# Minibinder variants against a Lachnospiraceae RHS repeat protein

The target was an RHS repeat protein from Lachnospiraceae.

Target sequence: MSYIYDENGWLQEIKGELHSKGQTTEKVLRSYTYDTFGRLVKTVTTDYKKNDQTKTITYTYDNVGNRLKEDDGTTTTSYTYNGLDQLKTSTKKKELR

Starting binder sequence: QPPFSPDDEILLQALIHAAALGNKKSVSMLIDEGLPLSPRLRQRLVRIVARNGVRALRRFFRRAMRRASRAERRALRRARRALKRVFRKLAQ

The predicted pose of the binder on its target:
Amino acid sequence: MSYIYDENGWLQEIKGELHSKGQTTEKVLRSYTYDTFGRLVKTVTTDYKKNDQTKTITYTYDNVGNRLKEDDGTTTTSYTYNGLDQLKTSTKKKELR
Amino acid sequence: QPPFSPDDEILLQALIHAAALGNKKSVSMLIDEGLPLSPRLRQRLVRIVARNGVRALRRFFRRAMRRASRAERRALRRARRALKRVFRKLAQ
């Protein structure tokens, strides 16, 4: 398994090896995207067992870096904080068809 | 919220690799992404790693277990088990 870090030392990609018919290929299993302040804004996971399906999670933050939302396309999790940046509430909302 | 599953082996191996490099930022991100804890507990772990490194988490688990509810203790035990391999690799 291979790990790719960006110039700031943040993990950018995780790659795995697939072996088939005597050949070895390297595929991206997870990738991470950061904003200009180095905060994680996107995770992509690829499941090669399920026809290369991807799952994407996005993240948003307040002005001091507290995570406000996580969204995987089906479920949105929202967070609130007190004046000391301590987690106050966590709410999950599942999107239906 | 779900327990740490065998399909999370990719995250655990990445966590071991980042911890061995002393890469506190990547360790903090992987904890925040992958551990089956409440957001409150995950943020506390992230802050401890950012300040003191991953080895400080052992003291955190001891203290958190003493004060936790039954449901919180179950989640903390699962997270500690997931991190036990990291602790063993760092001791070598």

All structures and binding effects here were computed, and none was measured.

## The three binder helices

The first variant, p.His17Leu, p.Lys25Tyr, p.Asp32Glu and p.Pro39Met, probably impaired binding severely relative to the starting design. It had no reliable placement on the target. Originally, binder His17 had packed against target Tyr3 and Tyr5 and hydrogen-bonded to the latter, which a leucine side chain cannot do. Binder Lys25 had rested on target Trp10, Asp32 had formed a salt bridge with target Arg67, and Pro39 had touched target Tyr79 and Leu87. The loss could not be assigned to one mutation.

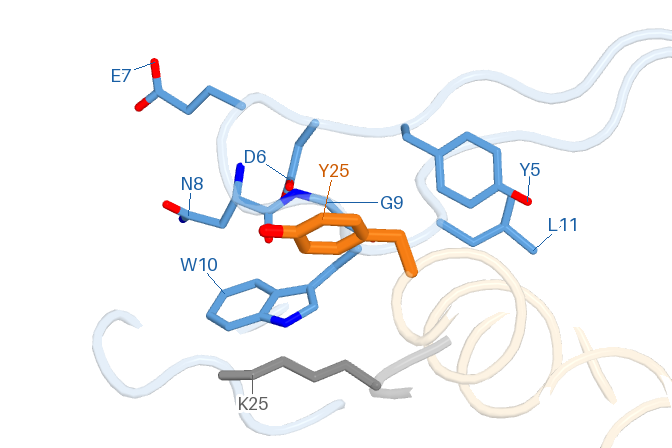
The p.Lys25Tyr site near target Gly9, Trp10 and Leu11, overlaid on the earlier pose, with the old side chain gray, the new one orange and target residues blue. In every panel, a dashed line is a polar contact in that particular model; the text counts only contacts that most of the models share.

Against the unchanged starting design, p.Gln13Arg with p.Met29Lys came out much worse in predicted binding. No dependable pose emerged. Binder Gln13 had only grazed the target, but Met29 in helix 2 had nestled against target Leu11, Tyr32 and Leu40. Placing a charge on that hydrophobic patch may have been costly.

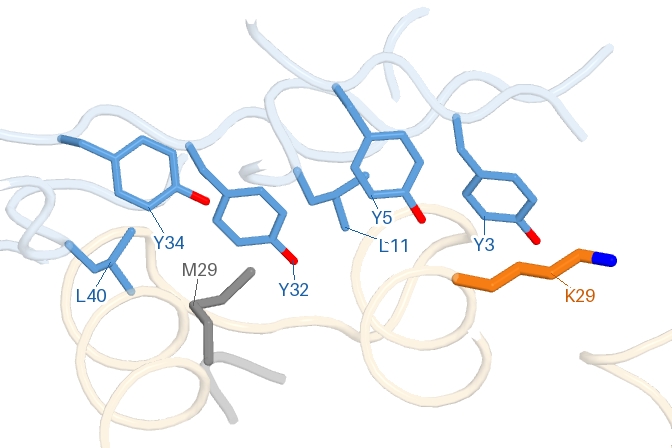
The p.Met29Lys site near target Leu11, Tyr32 and Leu40, overlaid on the earlier pose.

With p.Gln1Asn, p.Leu30Val, p.Gln43Met and p.Arg47Lys, the predicted interaction suffered heavily. The binding mode became uncertain. Of these binder residues, only Leu30 had made a firm contact, against target Leu11. Valine is shorter and less suited to a helix, so it may have supported that contact poorly.

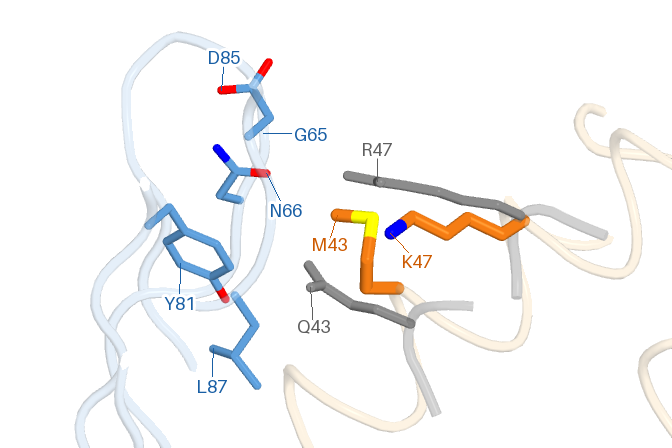
The p.Gln43Met and p.Arg47Lys sites near target Asn66, Tyr81 and Asp85, overlaid on the earlier pose.

The combination of p.Ile10Lys, p.Ala14Glu, p.Ser26Thr and p.Gln43Thr appeared highly detrimental to predicted binding. Its position on the target was unresolved. In helix 1, binder Ile10 had lain against target Met1, Ile14 and Leu29, and Ala14 against target Tyr3 and Ile14. Two charges on this largely nonpolar face were a plausible cause. Binder Ser26 had hydrogen-bonded to the backbone of target Gly9 and Leu11, while Gln43 had made little contact.

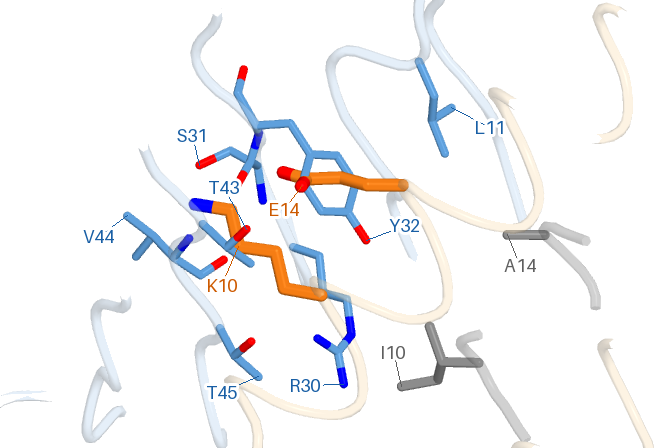
The p.Ile10Lys and p.Ala14Glu sites with target Leu11, Arg30 and Tyr32, overlaid on the earlier pose.

## Helix 1 beside target Tyr3 and Tyr5

Once p.Ala14Met and p.Leu21Phe were introduced, the binder was predicted to hold the target far more loosely. No convincing complex formed. Binder Ala14 had already reached target Tyr3 and Ile14 with just a methyl group, and Leu21 had leaned on target Tyr5. Both replacements stayed hydrophobic but added bulk, which suggested crowding.

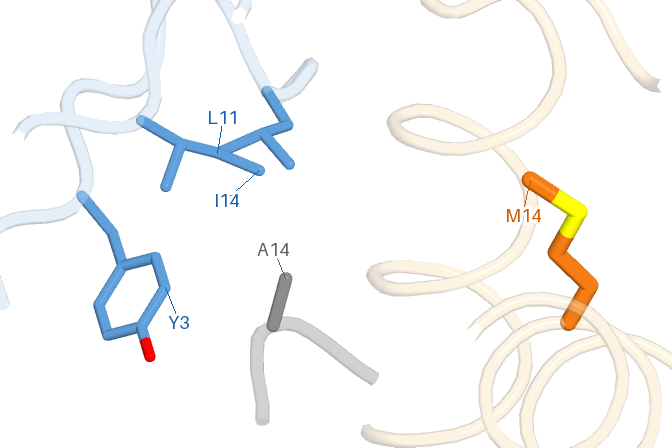
The p.Ala14Met site near target Tyr3, Leu11 and Ile14, overlaid on the earlier pose.

Following p.Gln13Met and p.Ala18Leu, the modelled complex showed greatly impaired binding. The helix could no longer be placed with confidence. Binder Gln13 had brushed target Met1 and Tyr3, and Ala18 had brushed target Tyr5. Such faint contacts did not explain the loss, though leucine may have needed more room than position 18 offered.

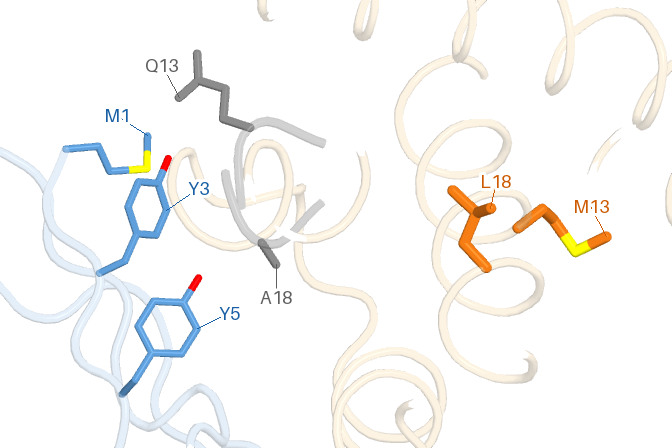
The p.Gln13Met and p.Ala18Leu sites near target Met1, Tyr3 and Tyr5, overlaid on the earlier pose.

## Contacts around target Trp10, Arg30 and Arg67

Together, p.Lys25Tyr, p.Asp32Tyr, p.Arg40Ile and p.Gln43Lys probably weakened binding greatly. This variant also lacked a trustworthy pose. It removed the binder's positive charge beside target Trp10 and its acidic partner for target Arg67, and shortened the side chain that had rested on target Leu87. Either of the first two changes could have mattered. The starting design remained the best design so far.

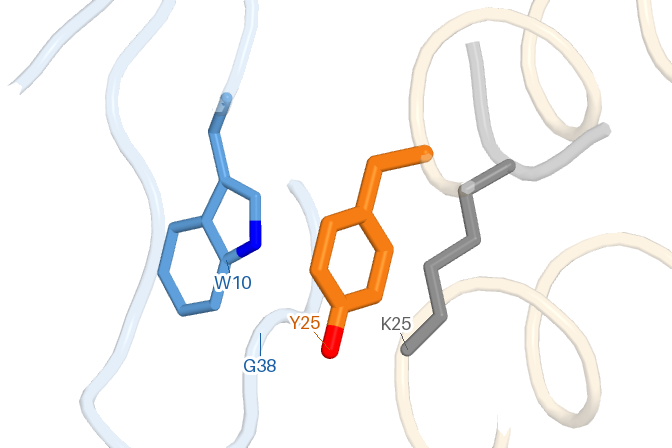
The p.Lys25Tyr site with target Trp10 and Gly38.

Compared with that design, p.Leu11Val with p.Gln13Asp came out better in predicted binding. Binder Val11 kept leucine's packing against target Arg30, and Asp13 formed a backbone hydrogen bond with target Tyr3, which glutamine had scarcely reached. Elsewhere, binder Ile10 gained contact with target Arg30, Glu33 with target Thr43, and Gln43 hydrogen-bonded to the backbone of target Leu87, although Pro39 lost its contact with that leucine. The two shorter side chains may have let helix 1 settle more closely. Both mutations were carried forward.

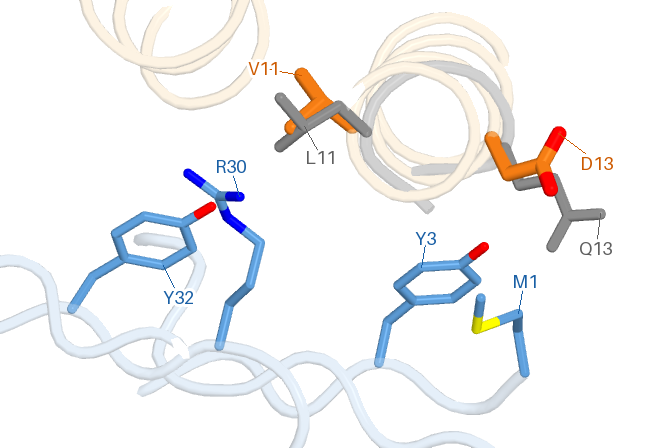
The p.Leu11Val and p.Gln13Asp sites with target Met1, Tyr3, Arg30 and Tyr32.

With p.Asp7Gln, p.Lys25Arg, p.Ser26Thr and p.Arg40Lys added, the predicted interaction benefited. Binder Gln7 hydrogen-bonded to target Arg30 and packed against target Thr45, reaching further than aspartate had. Binder Arg25 preserved lysine's contact with target Trp10 and its hydrogen bond to the backbone of target Gly38. Binder Thr26 traded serine's hydrogen bond to the target Leu11 backbone for packing on target Tyr5 and Leu11, while Lys40 stayed peripheral and Glu33 lost contact with target Thr43.

No single mutation could be credited, but threonine at position 26, part of an earlier unfavorable variant, was evidently tolerated here. This became the best design so far.

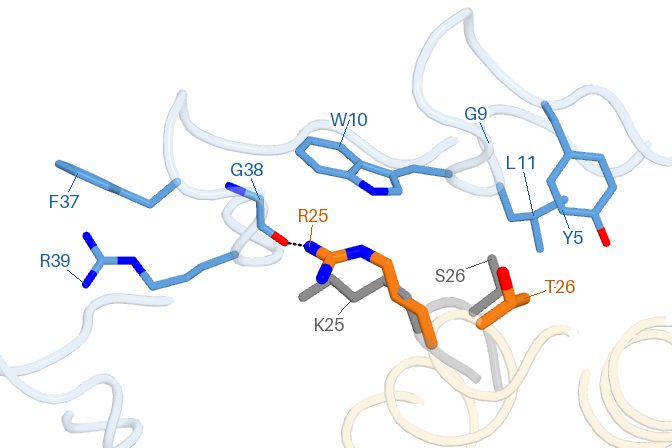
The p.Lys25Arg and p.Ser26Thr sites with target Tyr5, Trp10, Leu11 and Gly38.

## Helices 2 and 3 and their neighbors

The set p.Asp13Glu, p.Met29Arg, p.Asp32Tyr and p.Arg42Asn appeared strongly detrimental to predicted binding. No credible pose was found. Binder position 29 again brought a charge to target Leu11, Tyr32 and Leu40, and tyrosine could not replace the salt bridge from binder Asp32 to target Arg67. These seemed likelier causes than the changes at binder positions 13 and 42, whose contacts in the parent model were light.

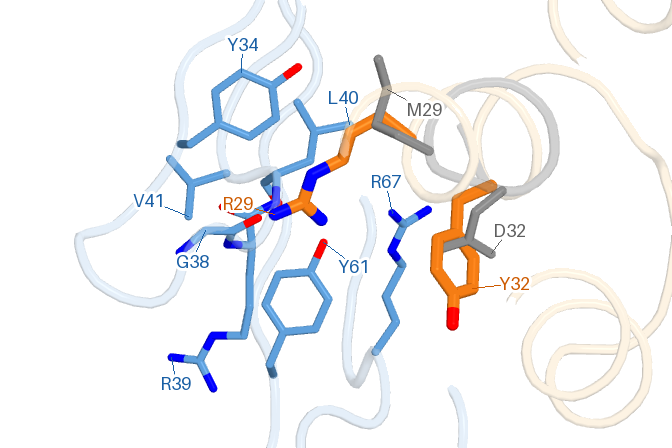
The p.Met29Arg and p.Asp32Tyr sites near target Tyr34, Leu40 and Arg67, overlaid on the earlier pose.

After p.His17Asp, p.Met29Asp, p.Glu33Arg and p.Val49Ile, the binder was expected to bind much more loosely. Its placement was again in doubt. Binder Glu33 had formed a salt bridge with target Arg30 and a hydrogen bond with target Tyr32, so arginine would have set like charges together. The aspartates also replaced the binder's ring against target Tyr3 and Tyr5 and its methionine on the hydrophobic patch. Binder Val49 had made no lasting contact with the target.

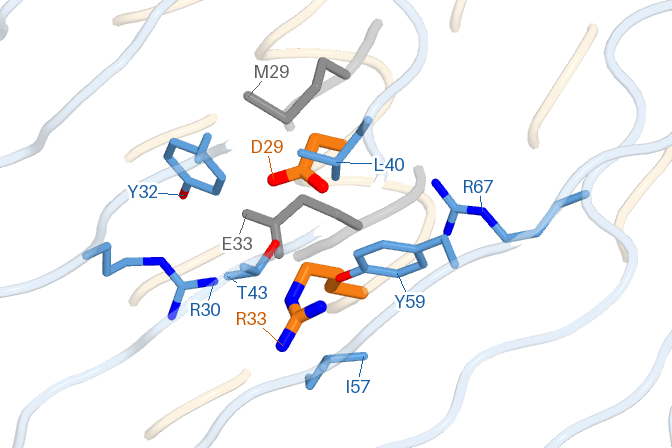
The p.Glu33Arg and p.Met29Asp sites near target Arg30, Tyr32 and Leu40, overlaid on the earlier pose.

Following p.Pro39Gly and p.Arg42His, the complex showed sharply impaired predicted binding. It had no well-defined arrangement. In helix 3, binder Pro39 had sat against target Tyr79 and Ser90, while Arg42 had only skimmed target Glu70 and Tyr79. Like methionine earlier, glycine lacked proline's rigid ring, which may have both supplied packing and steadied the helix.

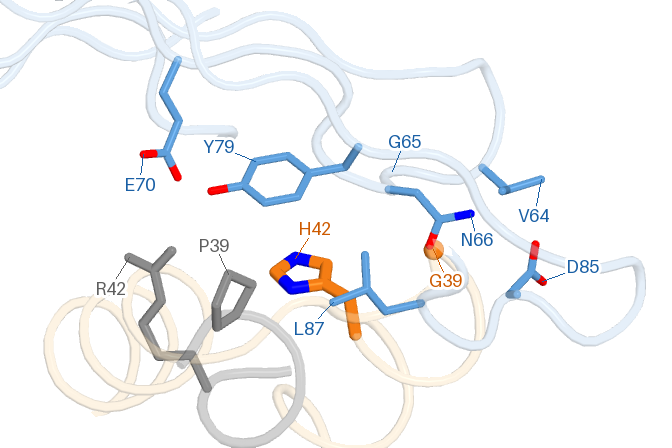
The p.Pro39Gly and p.Arg42His sites near target Glu70, Tyr79 and Leu87, overlaid on the earlier pose.

The variant with p.Gln7Ile, p.Arg25Leu, p.Asp32Leu and p.Arg42Asn probably bound far more weakly. It yielded no reliable complex. Three nonpolar side chains replaced binder residues that had made polar links to target Arg30, Gly38 and Arg67, respectively. Added hydrophobic surface apparently did not compensate for the lost hydrogen bonds and salt bridge.

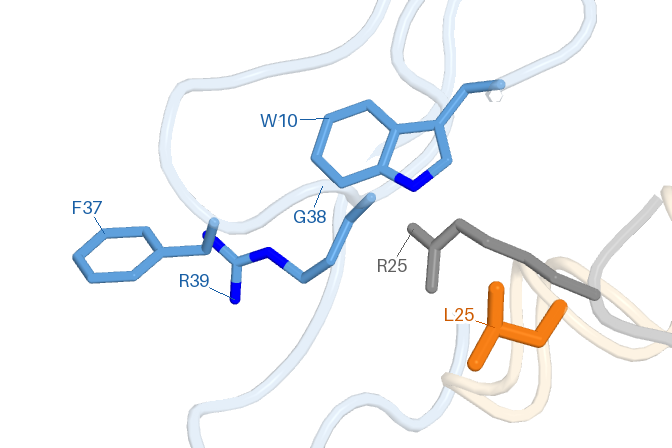
The p.Arg25Leu site with target Trp10, Phe37, Gly38 and Arg39.

## Helices 1 and 2 along target Tyr5, Trp10 and Tyr32

Against the best design so far, p.Leu21Ala with p.Ser28Met came out better in predicted binding. The contacts did not explain this. Binder Ala21 gave up leucine's packing on target Tyr5, His17 also stopped packing against that ring, and position 28 made no persistent target contact as either serine or methionine. Both new residues favor helices, so an effect on the binder's own fold was possible. The pair was kept.

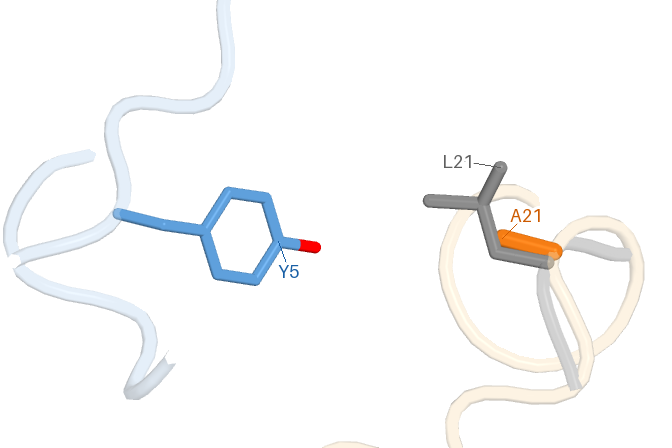
The p.Leu21Ala site beside target Tyr5.

With p.Gln7Asp, p.Asp13His, p.Arg25Pro and p.Asp32Tyr, the predicted interaction suffered badly. No pose could be trusted. Proline could not reproduce binder Arg25's reach to target Trp10 and Gly38, and might have disturbed helix 2. The salt bridge to target Arg67 was forfeited again, and the binder residues hydrogen-bonding to target Arg30 and Tyr3 were replaced as well.

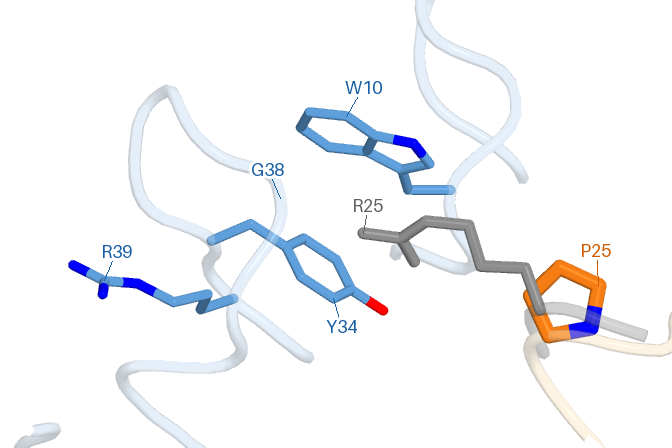
The p.Arg25Pro site near target Trp10, Gly38 and Arg39, overlaid on the earlier pose.

The combination of p.Ala14Val, p.Leu30Phe, p.Asp32Glu and p.Glu33Leu appeared very harmful to predicted binding. The binder found no consistent position. Larger side chains at its positions 14 and 30 may have crowded target Tyr3 and Leu11, and leucine could not keep binder Glu33's polar bonds to target Arg30 and Tyr32. Glutamate retained the charge at position 32, but neither variant containing it tested it alone.

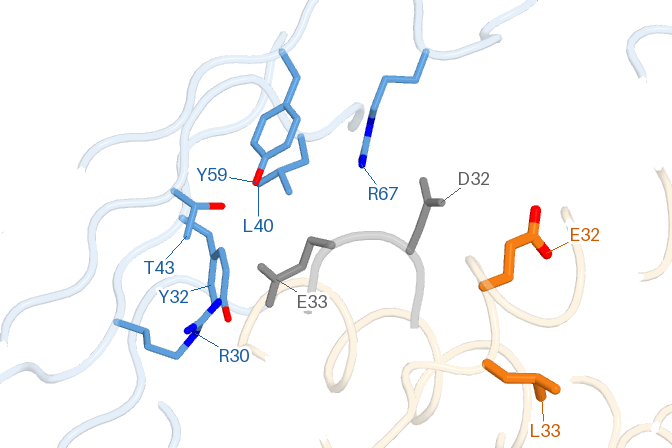
The p.Glu33Leu and p.Asp32Glu sites near target Arg30, Tyr32 and Arg67, overlaid on the earlier pose.

Once p.Glu33Ala and p.Arg47Gln were introduced, the binder was predicted to bind far more loosely. The pose shifted. Binder Glu33 had engaged target Arg30, Tyr32 and Leu40, whereas Ala33 only grazed target Tyr3 and Tyr5. Binder Gln47 lost the hydrogen bond that arginine had made to the backbone of target Asp85. The displacement suggested that one or both original residues had helped hold the binder in register.

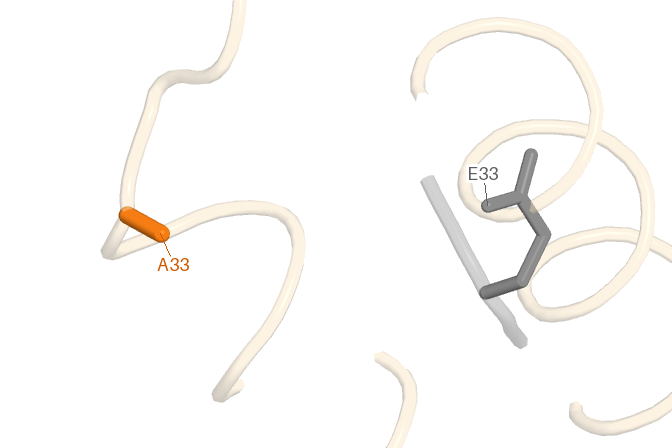
The p.Glu33Ala site, with the earlier binder overlaid on the new pose and no target residue close enough to be drawn.

## The interface as a whole

The best design overall carried p.Asp7Gln, p.Leu11Val, p.Gln13Asp, p.Leu21Ala, p.Lys25Arg, p.Ser26Thr, p.Ser28Met and p.Arg40Lys. It was predicted to bind far better than the starting design, with a confidently modelled interface.

Final binder sequence: QPPFSPQDEIVLDALIHAAAAGNKRTVMMLIDEGLPLSPKLRQRLVRIVARNGVRALRRFFRRAMRRASRAERRALRRARRALKRVFRKLAQ

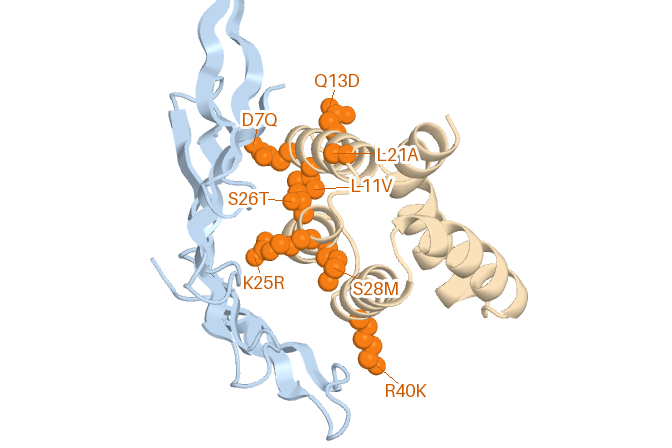
The whole final complex, with the target pale blue, the binder pale orange and side chains that differ from the start as orange spheres.

Because mutations always came in groups, preferences at single positions remained inferences. On helix 1, the predictions favored hydrophobic Ile10 against target Met1, Ile14 and Leu29, small Ala14 against target Tyr3, and His17 hydrogen-bonding to target Tyr5. They also favored Gln7 and Val11 beside target Arg30, and short Asp13 beside target Tyr3.

On helix 2, they favored a long basic residue at position 25 against target Trp10, with Thr26, Met29 and Leu30 covering target Leu11. Acidic Asp32 and Glu33 paired with target Arg67 and Arg30, respectively. On helix 3, the favored design set Pro39 against target Tyr79, Gln43 against the backbone of target Asp85 and Leu87, and Arg47 against that of Asp85.

The predictions argued against charges at binder positions 10, 14 and 29, extra bulk at 14, 18 and 21, and replacing Pro39 or either of the acidic residues at 32 and 33.